The target is an Rrf2 family transcriptional regulator from Pseudomonadota.

Target sequence: MMLTTKGRYAVMAMVYLAMNKNRNTPTTIADIAEKQSIPLNYLEQIFVRLRKNDIVQSVKGPGGGYTLAKDLSEISIAEIIHAVEEPIKIVRCTNDGLAGCMPNGAKCATHDLWDELGIKIEAYLTSVTLEDFKNGKFSNA

Starting binder sequence: SEMAKDERRLYRLLKKLFRIMMEAVKTKSIEEAKFVGYLATYEFFKAVRKVARKHGSLKIKRKFYKLRFKKVRKFNRALKKKKEAQ

Predicted starting complex, target first:
Amino acid sequence: MMLTTKGRYAVMAMVYLAMNKNRNTPTTIADIAEKQSIPLNYLEQIFVRLRKNDIVQSVKGPGGGYTLAKDLSEISIAEIIHAVEEPIKIVRCTNDGLAGCMPNGAKCATHDLWDELGIKIEAYLTSVTLEDFKNGKFSNA
Amino acid sequence: SEMAKDERRLYRLLKKLFRIMMEAVKTKSIEEAKFVGYLATYEFFKAVRKVARKHGSLKIKRKFYKLRFKKVRKFNRALKKKKEAQ
Repeated sequence: MMLTTKGRYAVMAMVYLAMNKNRNTPTTIADIAEKQSIPLNYLEQIFVRLRKNDIVQSVKGPGGGYTLAKDLSEISIAEIIHAVEEPIKIVRCTNDGLAGCMPNGAKCATHDLWDELGIKIEAYLTSVTLEDFKNGKFSNA
Repeated sequence: SEMAKDERRLYRLLKKLFRIMMEAVKTKSIEEAKFVGYLATYEFFKAVRKVARKHGSLKIKRKFYKLRFKKVRKFNRALKKKKEAQ
């Protein structure tokens, strides 16, 4: 899995929505852009993808914006990243690690190391939800 | 085809691992059940990567990762209900 700028911004935006005390009220991407210092054009692309994957829903009209489409416990960090990124790569290996990255298509000596690490990262991020953030799992007191 | 056979095996593995996860919700502590969930997800993604690699297919990977997220959502709902009942 490769965590690109778009993936990081998506996670930041979704954590912001999850931590907002008024998260049942629609939030505009302009507000998210301002509060999280995320370029608006990234958020526009991100939220199209998030809506298509049923992670958020749009509310039209004055006072509109986005709300979460599911409970915080149902939205994993991995799901957010997958919705806005495809494919996920840890290393430069072609075909998301399905083929080697050496000139002849062979695996480099560390290919299986990075592939195993990527699977562990995917499993970990699948196990972490937006509810974990709300419950203070990652708070620095 | 060999790919269809491998996909059926992945479906069977997903069902088996999901049953193990849900049994853990019933019989284990919240933290133990979460760890079972992590291990089951790791084993499933490992199997999906192996099959996707065998057939050179990113479509297999995308399909089964999406199916796994559906199961993980149900598992997390069950964990939340158990936590609220305590």

Every structure and effect described here is a model's prediction, plausible but never checked by experiment.

## Mutant 1

We began with Y42E, L58S and R62L, and predicted affinity was lower. In the starting binder, Tyr42 lay against the target's Ile119 and Lys120, Leu58 against its Asp96 and Leu98, and Arg62 formed a salt bridge with its Glu86. The mutant could not be placed reliably. Losing both hydrophobic surface and a charge pair may explain that, though we could not apportion the blame.

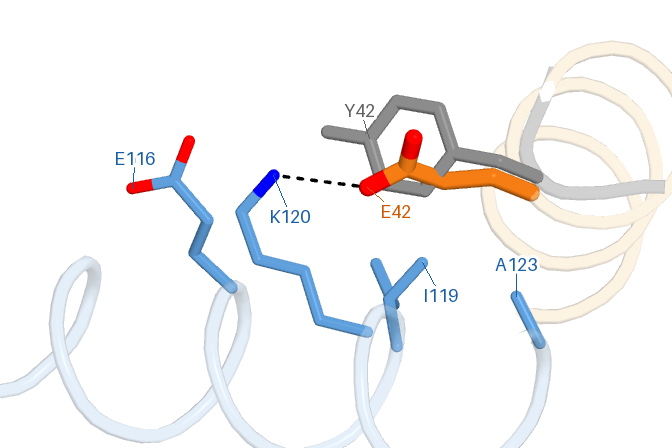
Y42E near the target's Ile119 and Lys120, with the old side chain gray, the new one orange and target residues blue. Only one of the repeated predictions is pictured each time, with dashes for its possible hydrogen bonds; only those that persist from model to model count as bonds in the text.

## Mutant 2

With Y42W and K83T, the modelled interaction got weaker, and no dependable complex emerged. The binder's Lys83 had only grazed the target's Asn135, so suspicion fell on position 42. Tryptophan may have been too bulky beside the target's Ile119 and Lys120, but it was not tested alone.

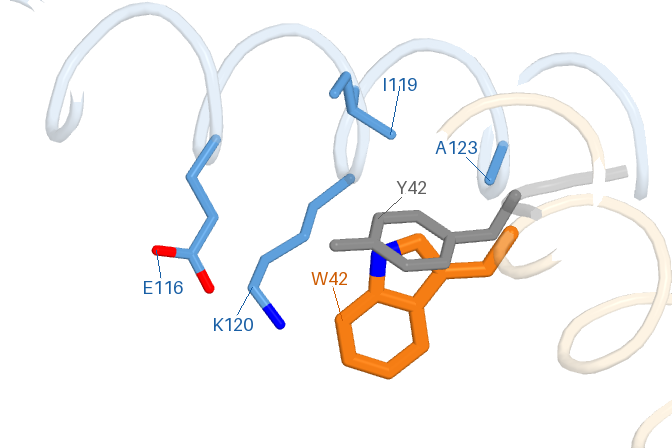
Y42W with the target's Glu116, Ile119, Lys120 and Ala123.

## Mutant 3

L58A with K61W was predicted to be harmful, leaving the binding geometry uncertain. Both binder residues had touched the target's Asp96, Lys61 through a salt bridge. Tryptophan cannot supply that charge, and alanine has little reach toward the target's Leu98, so either loss could have mattered.

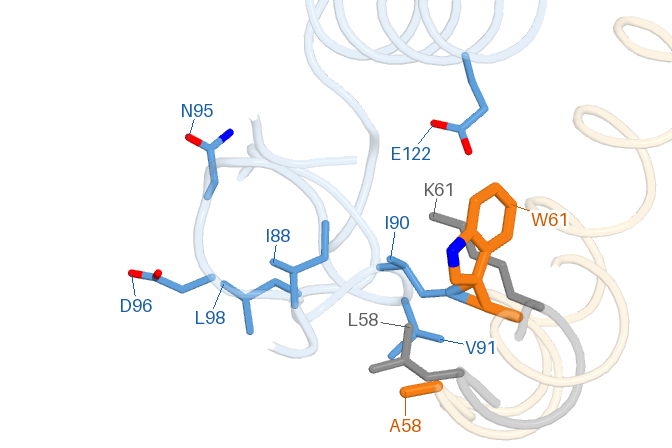
L58A and K61W near the target's Asp96, Leu98 and Glu122.

## Mutant 4

Next came F45A and V72E, whose predicted effect was negative. The binder's Phe45 had covered the target's Glu122 and Ala123, while Val72 rested on its Thr126. The model found no convincing arrangement for the mutant, perhaps because removing a ring and adding a charge spoiled the nonpolar fit along this target helix.

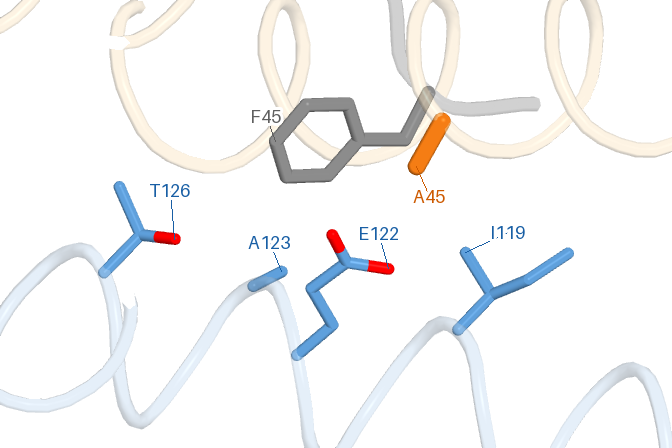
F45A with the target's Ile119, Glu122, Ala123 and Thr126.

## Mutant 5

The mutant carrying M3I and K5R was predicted to bind more tightly, and it became the current lead. Both positions lie in the binder's first helix, and neither made lasting contact with the target before or after. Elsewhere, the binder's Arg62 settled against the target's Pro87, and Arg77 lost its close packing with the target's Glu74. Those shifts did not readily explain the gain.

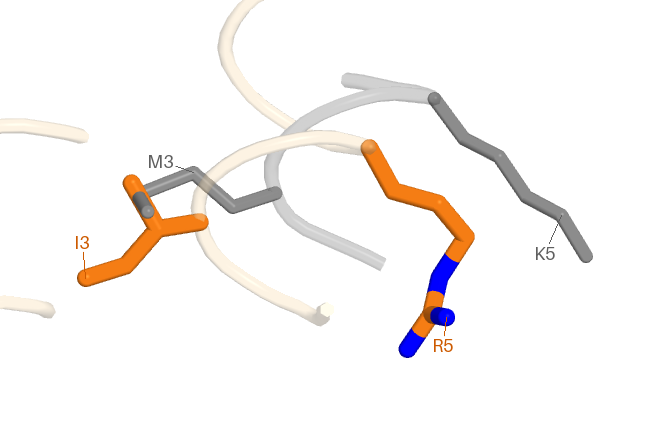
M3I and K5R, with no target residue near enough to draw.

## Mutant 6

We then had a single mutation, L58F, and predicted affinity fell sharply. In the current lead, Leu58 of the binder's third helix nestled against the target's Pro87 and Ile90. With phenylalanine, the model could no longer position the binder reliably. The ring is also hydrophobic, so shape was the likelier problem.

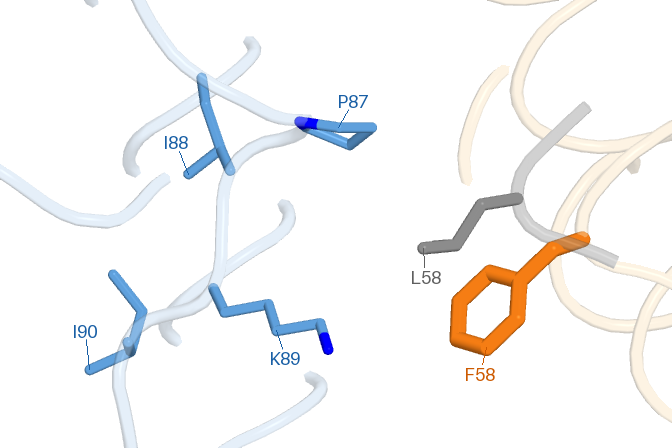
L58F beside the target's Pro87, Ile88, Lys89 and Ile90.

## Mutant 7

K61A together with R62V made the modelled interaction much weaker, with no trustworthy placement. The binder's Lys61 had been only brushing the target's Met1 and Glu122, and Arg62 leaned on its Pro87. These modest contacts hardly accounted for so large a drop, though losing positive charge near an acidic surface may have contributed.

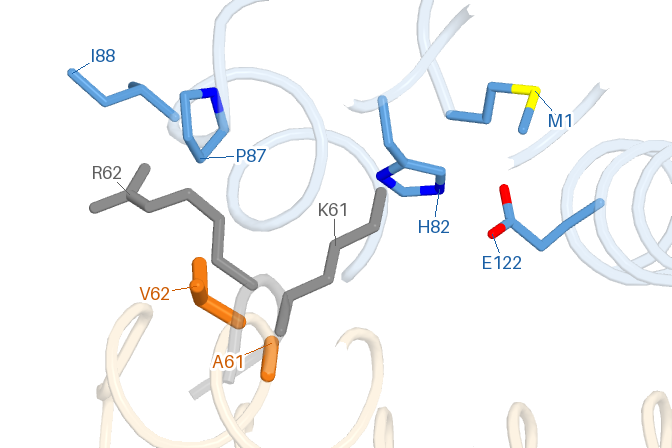
K61A and R62V near the target's Met1, His82, Pro87 and Glu122.

## Mutant 8

For R53Y and R62L, the predicted effect was strongly negative, and the complex was poorly defined. The binder's Arg53 had skimmed the target's Ala99, His111 and Asp115, while Arg62 met its Pro87. Every mutant that replaced Arg62 had fared badly, but each carried other mutations, so its own importance stayed unproven.

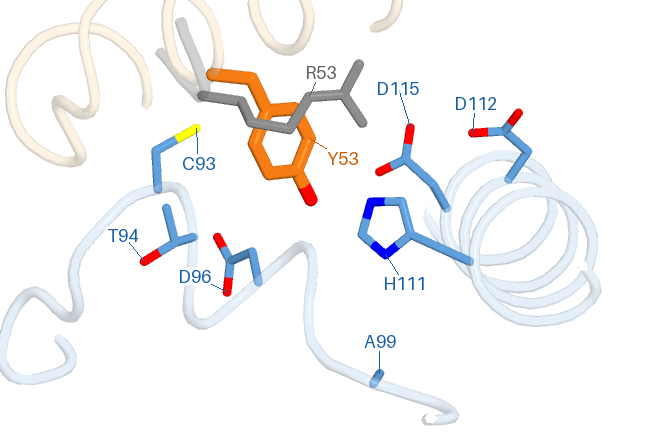
R53Y near the target's Asp96, Ala99, His111 and Asp115.

## Mutant 9

What about L58M? This mutant was predicted to bind far more weakly and had no well-defined position on the target. Methionine is close to leucine in size, but unbranched and more flexible. Taken with the phenylalanine result, this suggested that the target's Pro87 and Ile90 suited leucine's compact, branched shape in particular.

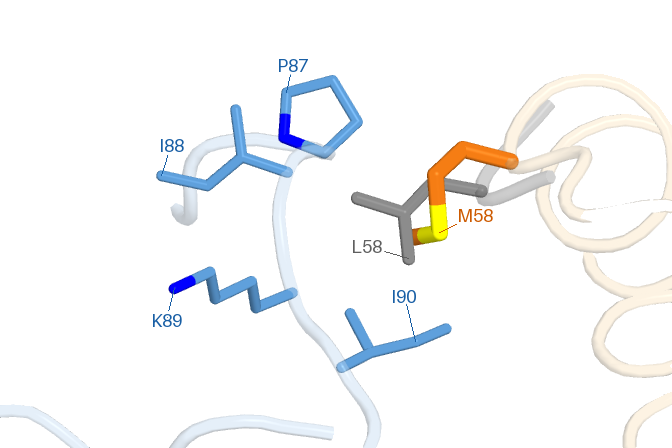
L58M beside the target's Pro87, Ile88, Lys89 and Ile90.

## Mutant 10

R49W was predicted to be very harmful. From the binder's second helix, Arg49 had formed salt bridges with the target's Asp115 and Glu122 while lying against its Ile119. Tryptophan offers nonpolar surface but cannot pair with those acids, which probably explains why the model lost confidence in the complex.

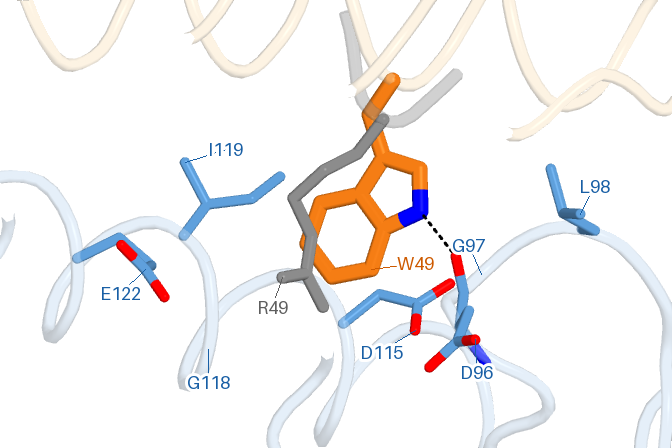
R49W with the target's Asp115, Ile119 and Glu122.

## Mutant 11

With F45Q and R49S, predicted affinity was lower. Gln45 still met the target's Glu122, as the ring had, but Ser49 lost the salt bridges and scarcely reached its Ile119. The binder's Tyr65 also let go of Glu122, and Phe69 of the target's Thr126. The binder's Arg68 picked up both of those target residues, apparently without making good the losses.

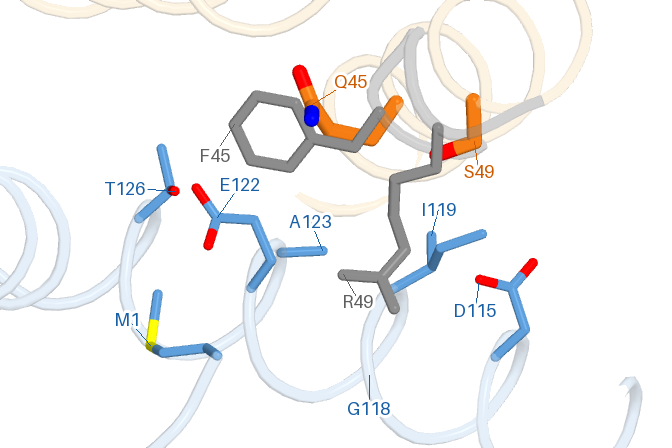
F45Q and R49S near the target's Asp115, Ile119, Glu122 and Thr126.

## Mutant 12

K61R and K81A came next, and the modelled interaction got stronger, so both were carried into the current lead. Where Lys61 had made only glancing contacts, Arg61 lay against the target's Asp96 and formed a salt bridge with its Glu122, although the binder's Arg62 left Pro87. Position 81 stayed clear of the target throughout. Arginine's longer reach was thus the likelier cause, though it was not isolated.

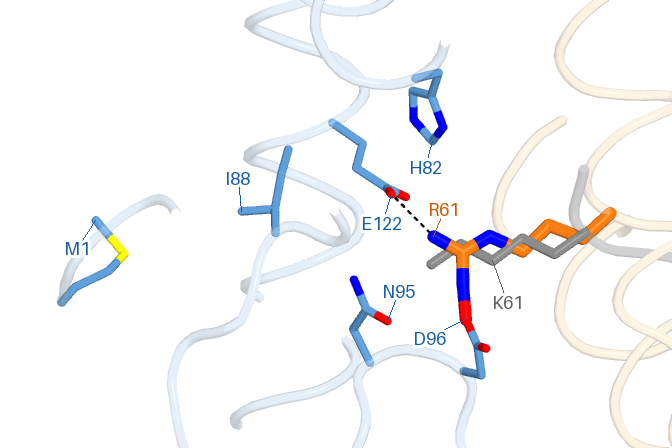
K61R with the target's Met1, Asp96 and Glu122.

## Mutant 13

Pairing R61K with Y65K lowered predicted affinity greatly, and the binder's placement became unreliable. These mutations removed the arginine that bridged to the target's Glu122, along with the tyrosine that hydrogen-bonded to it and lay against the target's His82. Earlier leads had managed with Lys61, which cast suspicion on losing Tyr65. Positive charge alone did not seem enough here.

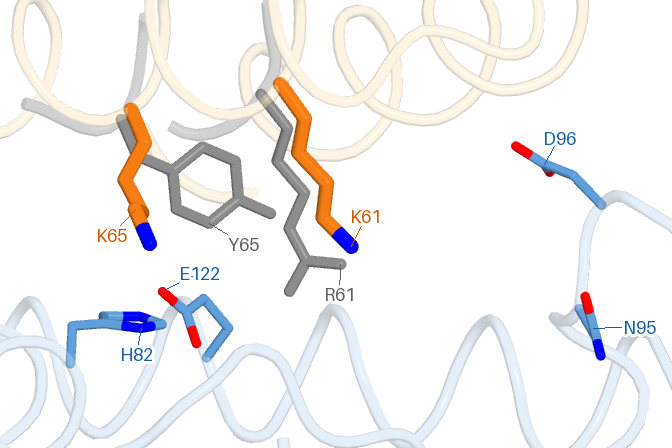
R61K and Y65K near the target's His82, Asp96 and Glu122.

## Mutant 14

The R77F mutant was predicted to bind much more weakly. Arg77, in the binder's third helix, had formed a salt bridge with the target's Glu74. Phenylalanine touched Asp71 and Glu74 but could balance neither charge. Farther away, the binder's Arg49, Arg61 and Tyr65 lost their polar bonds to the target's Glu122. Arg68 gained bonds to the target's Glu122 and Thr126, and Asn76 met its Thr129, yet these seemed poor compensation.

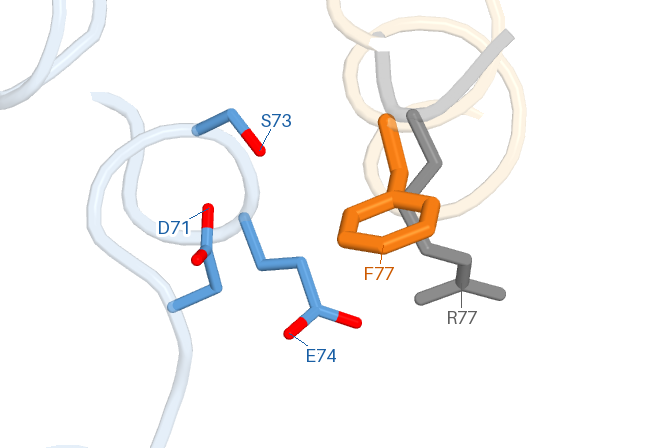
R77F beside the target's Asp71, Ser73 and Glu74.

## Mutant 15

For F45Y, the predicted effect was positive, and this mutant took over as the current lead. Tyrosine preserved the ring's contact with the target's Glu122 and Ala123, and its hydroxyl added a hydrogen bond to the target's Thr126. With nothing else mutated, we could credit this substitution, most plausibly for gaining a polar bond without giving up packing.

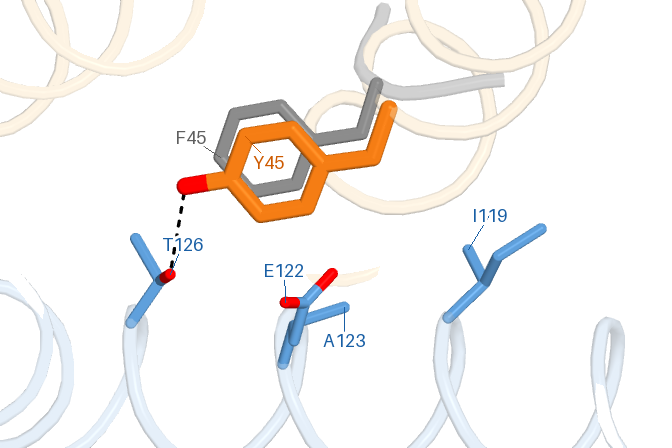
F45Y with the target's Ile119, Glu122, Ala123 and Thr126.

## Mutant 16

K46Q, R53K and V72I together were predicted to be very harmful. Gln46 kept the contact with the target's Ile119, and Ile72 the one with its Thr126. Lys53, however, lost the arginine's salt bridge to the target's Asp115 while remaining near the like charge of its Lys107. That made position 53 the leading suspect, although the other mutations could have contributed.

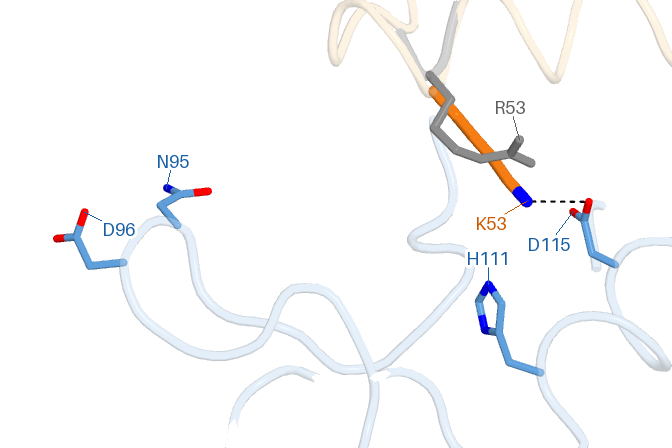
R53K near the target's Asp96, His111 and Asp115.

## Mutant 17

The combination of L14Q, E23K and F35E was predicted to be helpful, and all three joined the current lead. These positions, in the binder's first and second helices, had no persistent contact with the target in either form. Swapping hydrophobic side chains for polar ones might have favored the binder's own fold, but the contacts offered no explanation.

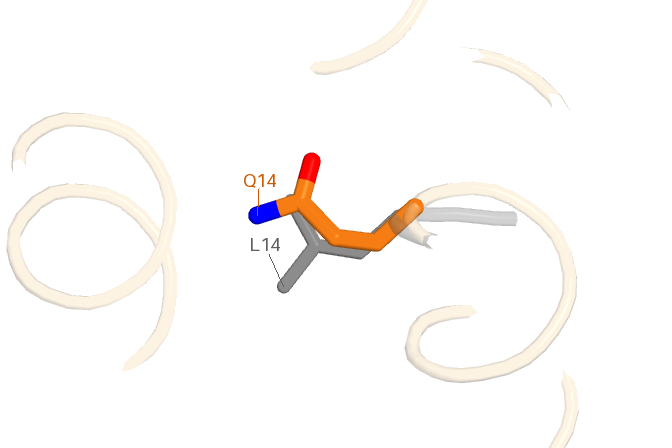
L14Q, with no target residue close enough to appear.

## Mutant 18

With Y45R and F69Y, the modelled interaction got far weaker, and no credible complex remained. Arginine removed the ring that covered the target's Glu122 and Ala123 and hydrogen-bonded to its Thr126. The binder's Phe69 had sat among the target's Ala78, Glu79, His82 and Thr126, where an added hydroxyl may have lacked room. Either mutation could have been responsible.

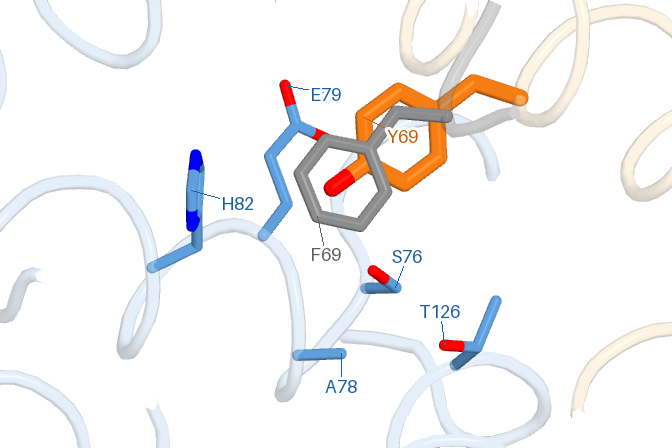
F69Y among the target's Ala78, Glu79, His82 and Thr126.

## Mutant 19

Y42F, Y45I and L58R gave a mutant with lower predicted affinity. Phe42 retained the contacts with the target's Ile119 and Lys120. Ile45 touched the target's Ile119, Glu122 and Ala123 but lost the bond to Thr126, and Arg58 fell away from its Leu98. The binder's Arg49 and Arg61 also lost their salt bridges to Glu122, and Arg62 left the target's His82. Once again, the binder's Arg68 engaged Glu122 and Thr126 without rescuing the design.

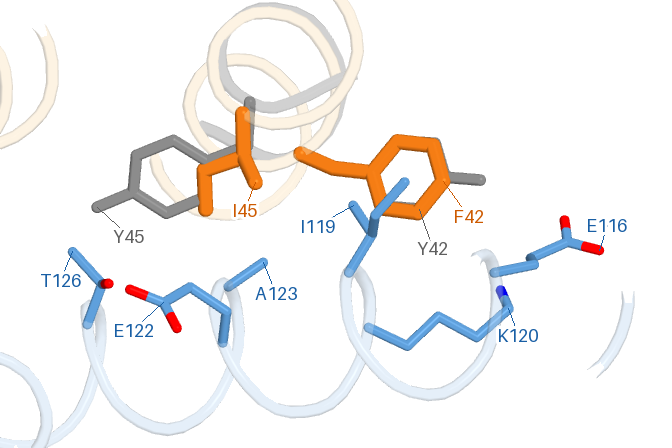
Y42F and Y45I near the target's Ile119, Lys120, Glu122, Ala123 and Thr126.

## What the predictions favored

The best design was mutant 17, carrying M3I, K5R, L14Q, E23K, F35E, F45Y, K61R and K81A. It was predicted to bind far more tightly than the starting binder, with a confidently modelled interface.

Final binder sequence: SEIARDERRLYRLQKKLFRIMMKAVKTKSIEEAKEVGYLATYEFYKAVRKVARKHGSLKIRRKFYKLRFKKVRKFNRALKAKKEAQ

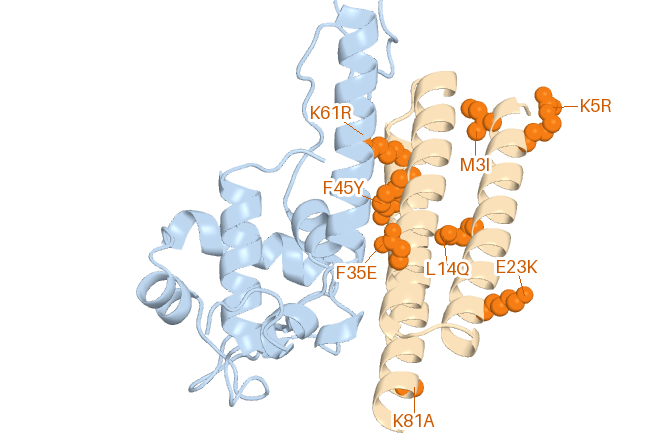
The whole final complex, with the target pale blue, the binder pale orange and side chains that differ from the start as orange spheres.

So what did this target want? The predictions favored aromatic side chains against its helical surface from Ile119 to Thr126, supplied by the binder's Tyr38, Tyr42, Tyr45 and Tyr65. Position 45 did best with tyrosine, which could both pack and hydrogen-bond to Thr126. The binder's Phe69 lay between that surface and the target's Ala78 and His82, with Thr41 and Val72 adding smaller contacts. Position 58, finally beside the target's Leu98, favored leucine over every alternative tried.

Around this core, the predictions favored positive side chains facing the target's acids. The binder's Arg49 paired with Asp115 and Glu122, Arg53 with Asp115, and Arg61 with Asp96 and Glu122. Farther along, its Arg73 paired with Glu79, Arg77 with Glu74, and Lys80 with Asp71 and Glu131. Single mutations supported Arg49 and Arg77 directly, while the case for the others rested on combined mutations or on contacts alone.

The predictions argued against trading those arginines for aromatic rings, reshaping Leu58, or stripping rings from the core. They also disfavored mutants in which the binder's Arg68 took up the target's Glu122 while Arg49, Arg61 or Tyr65 let go of it.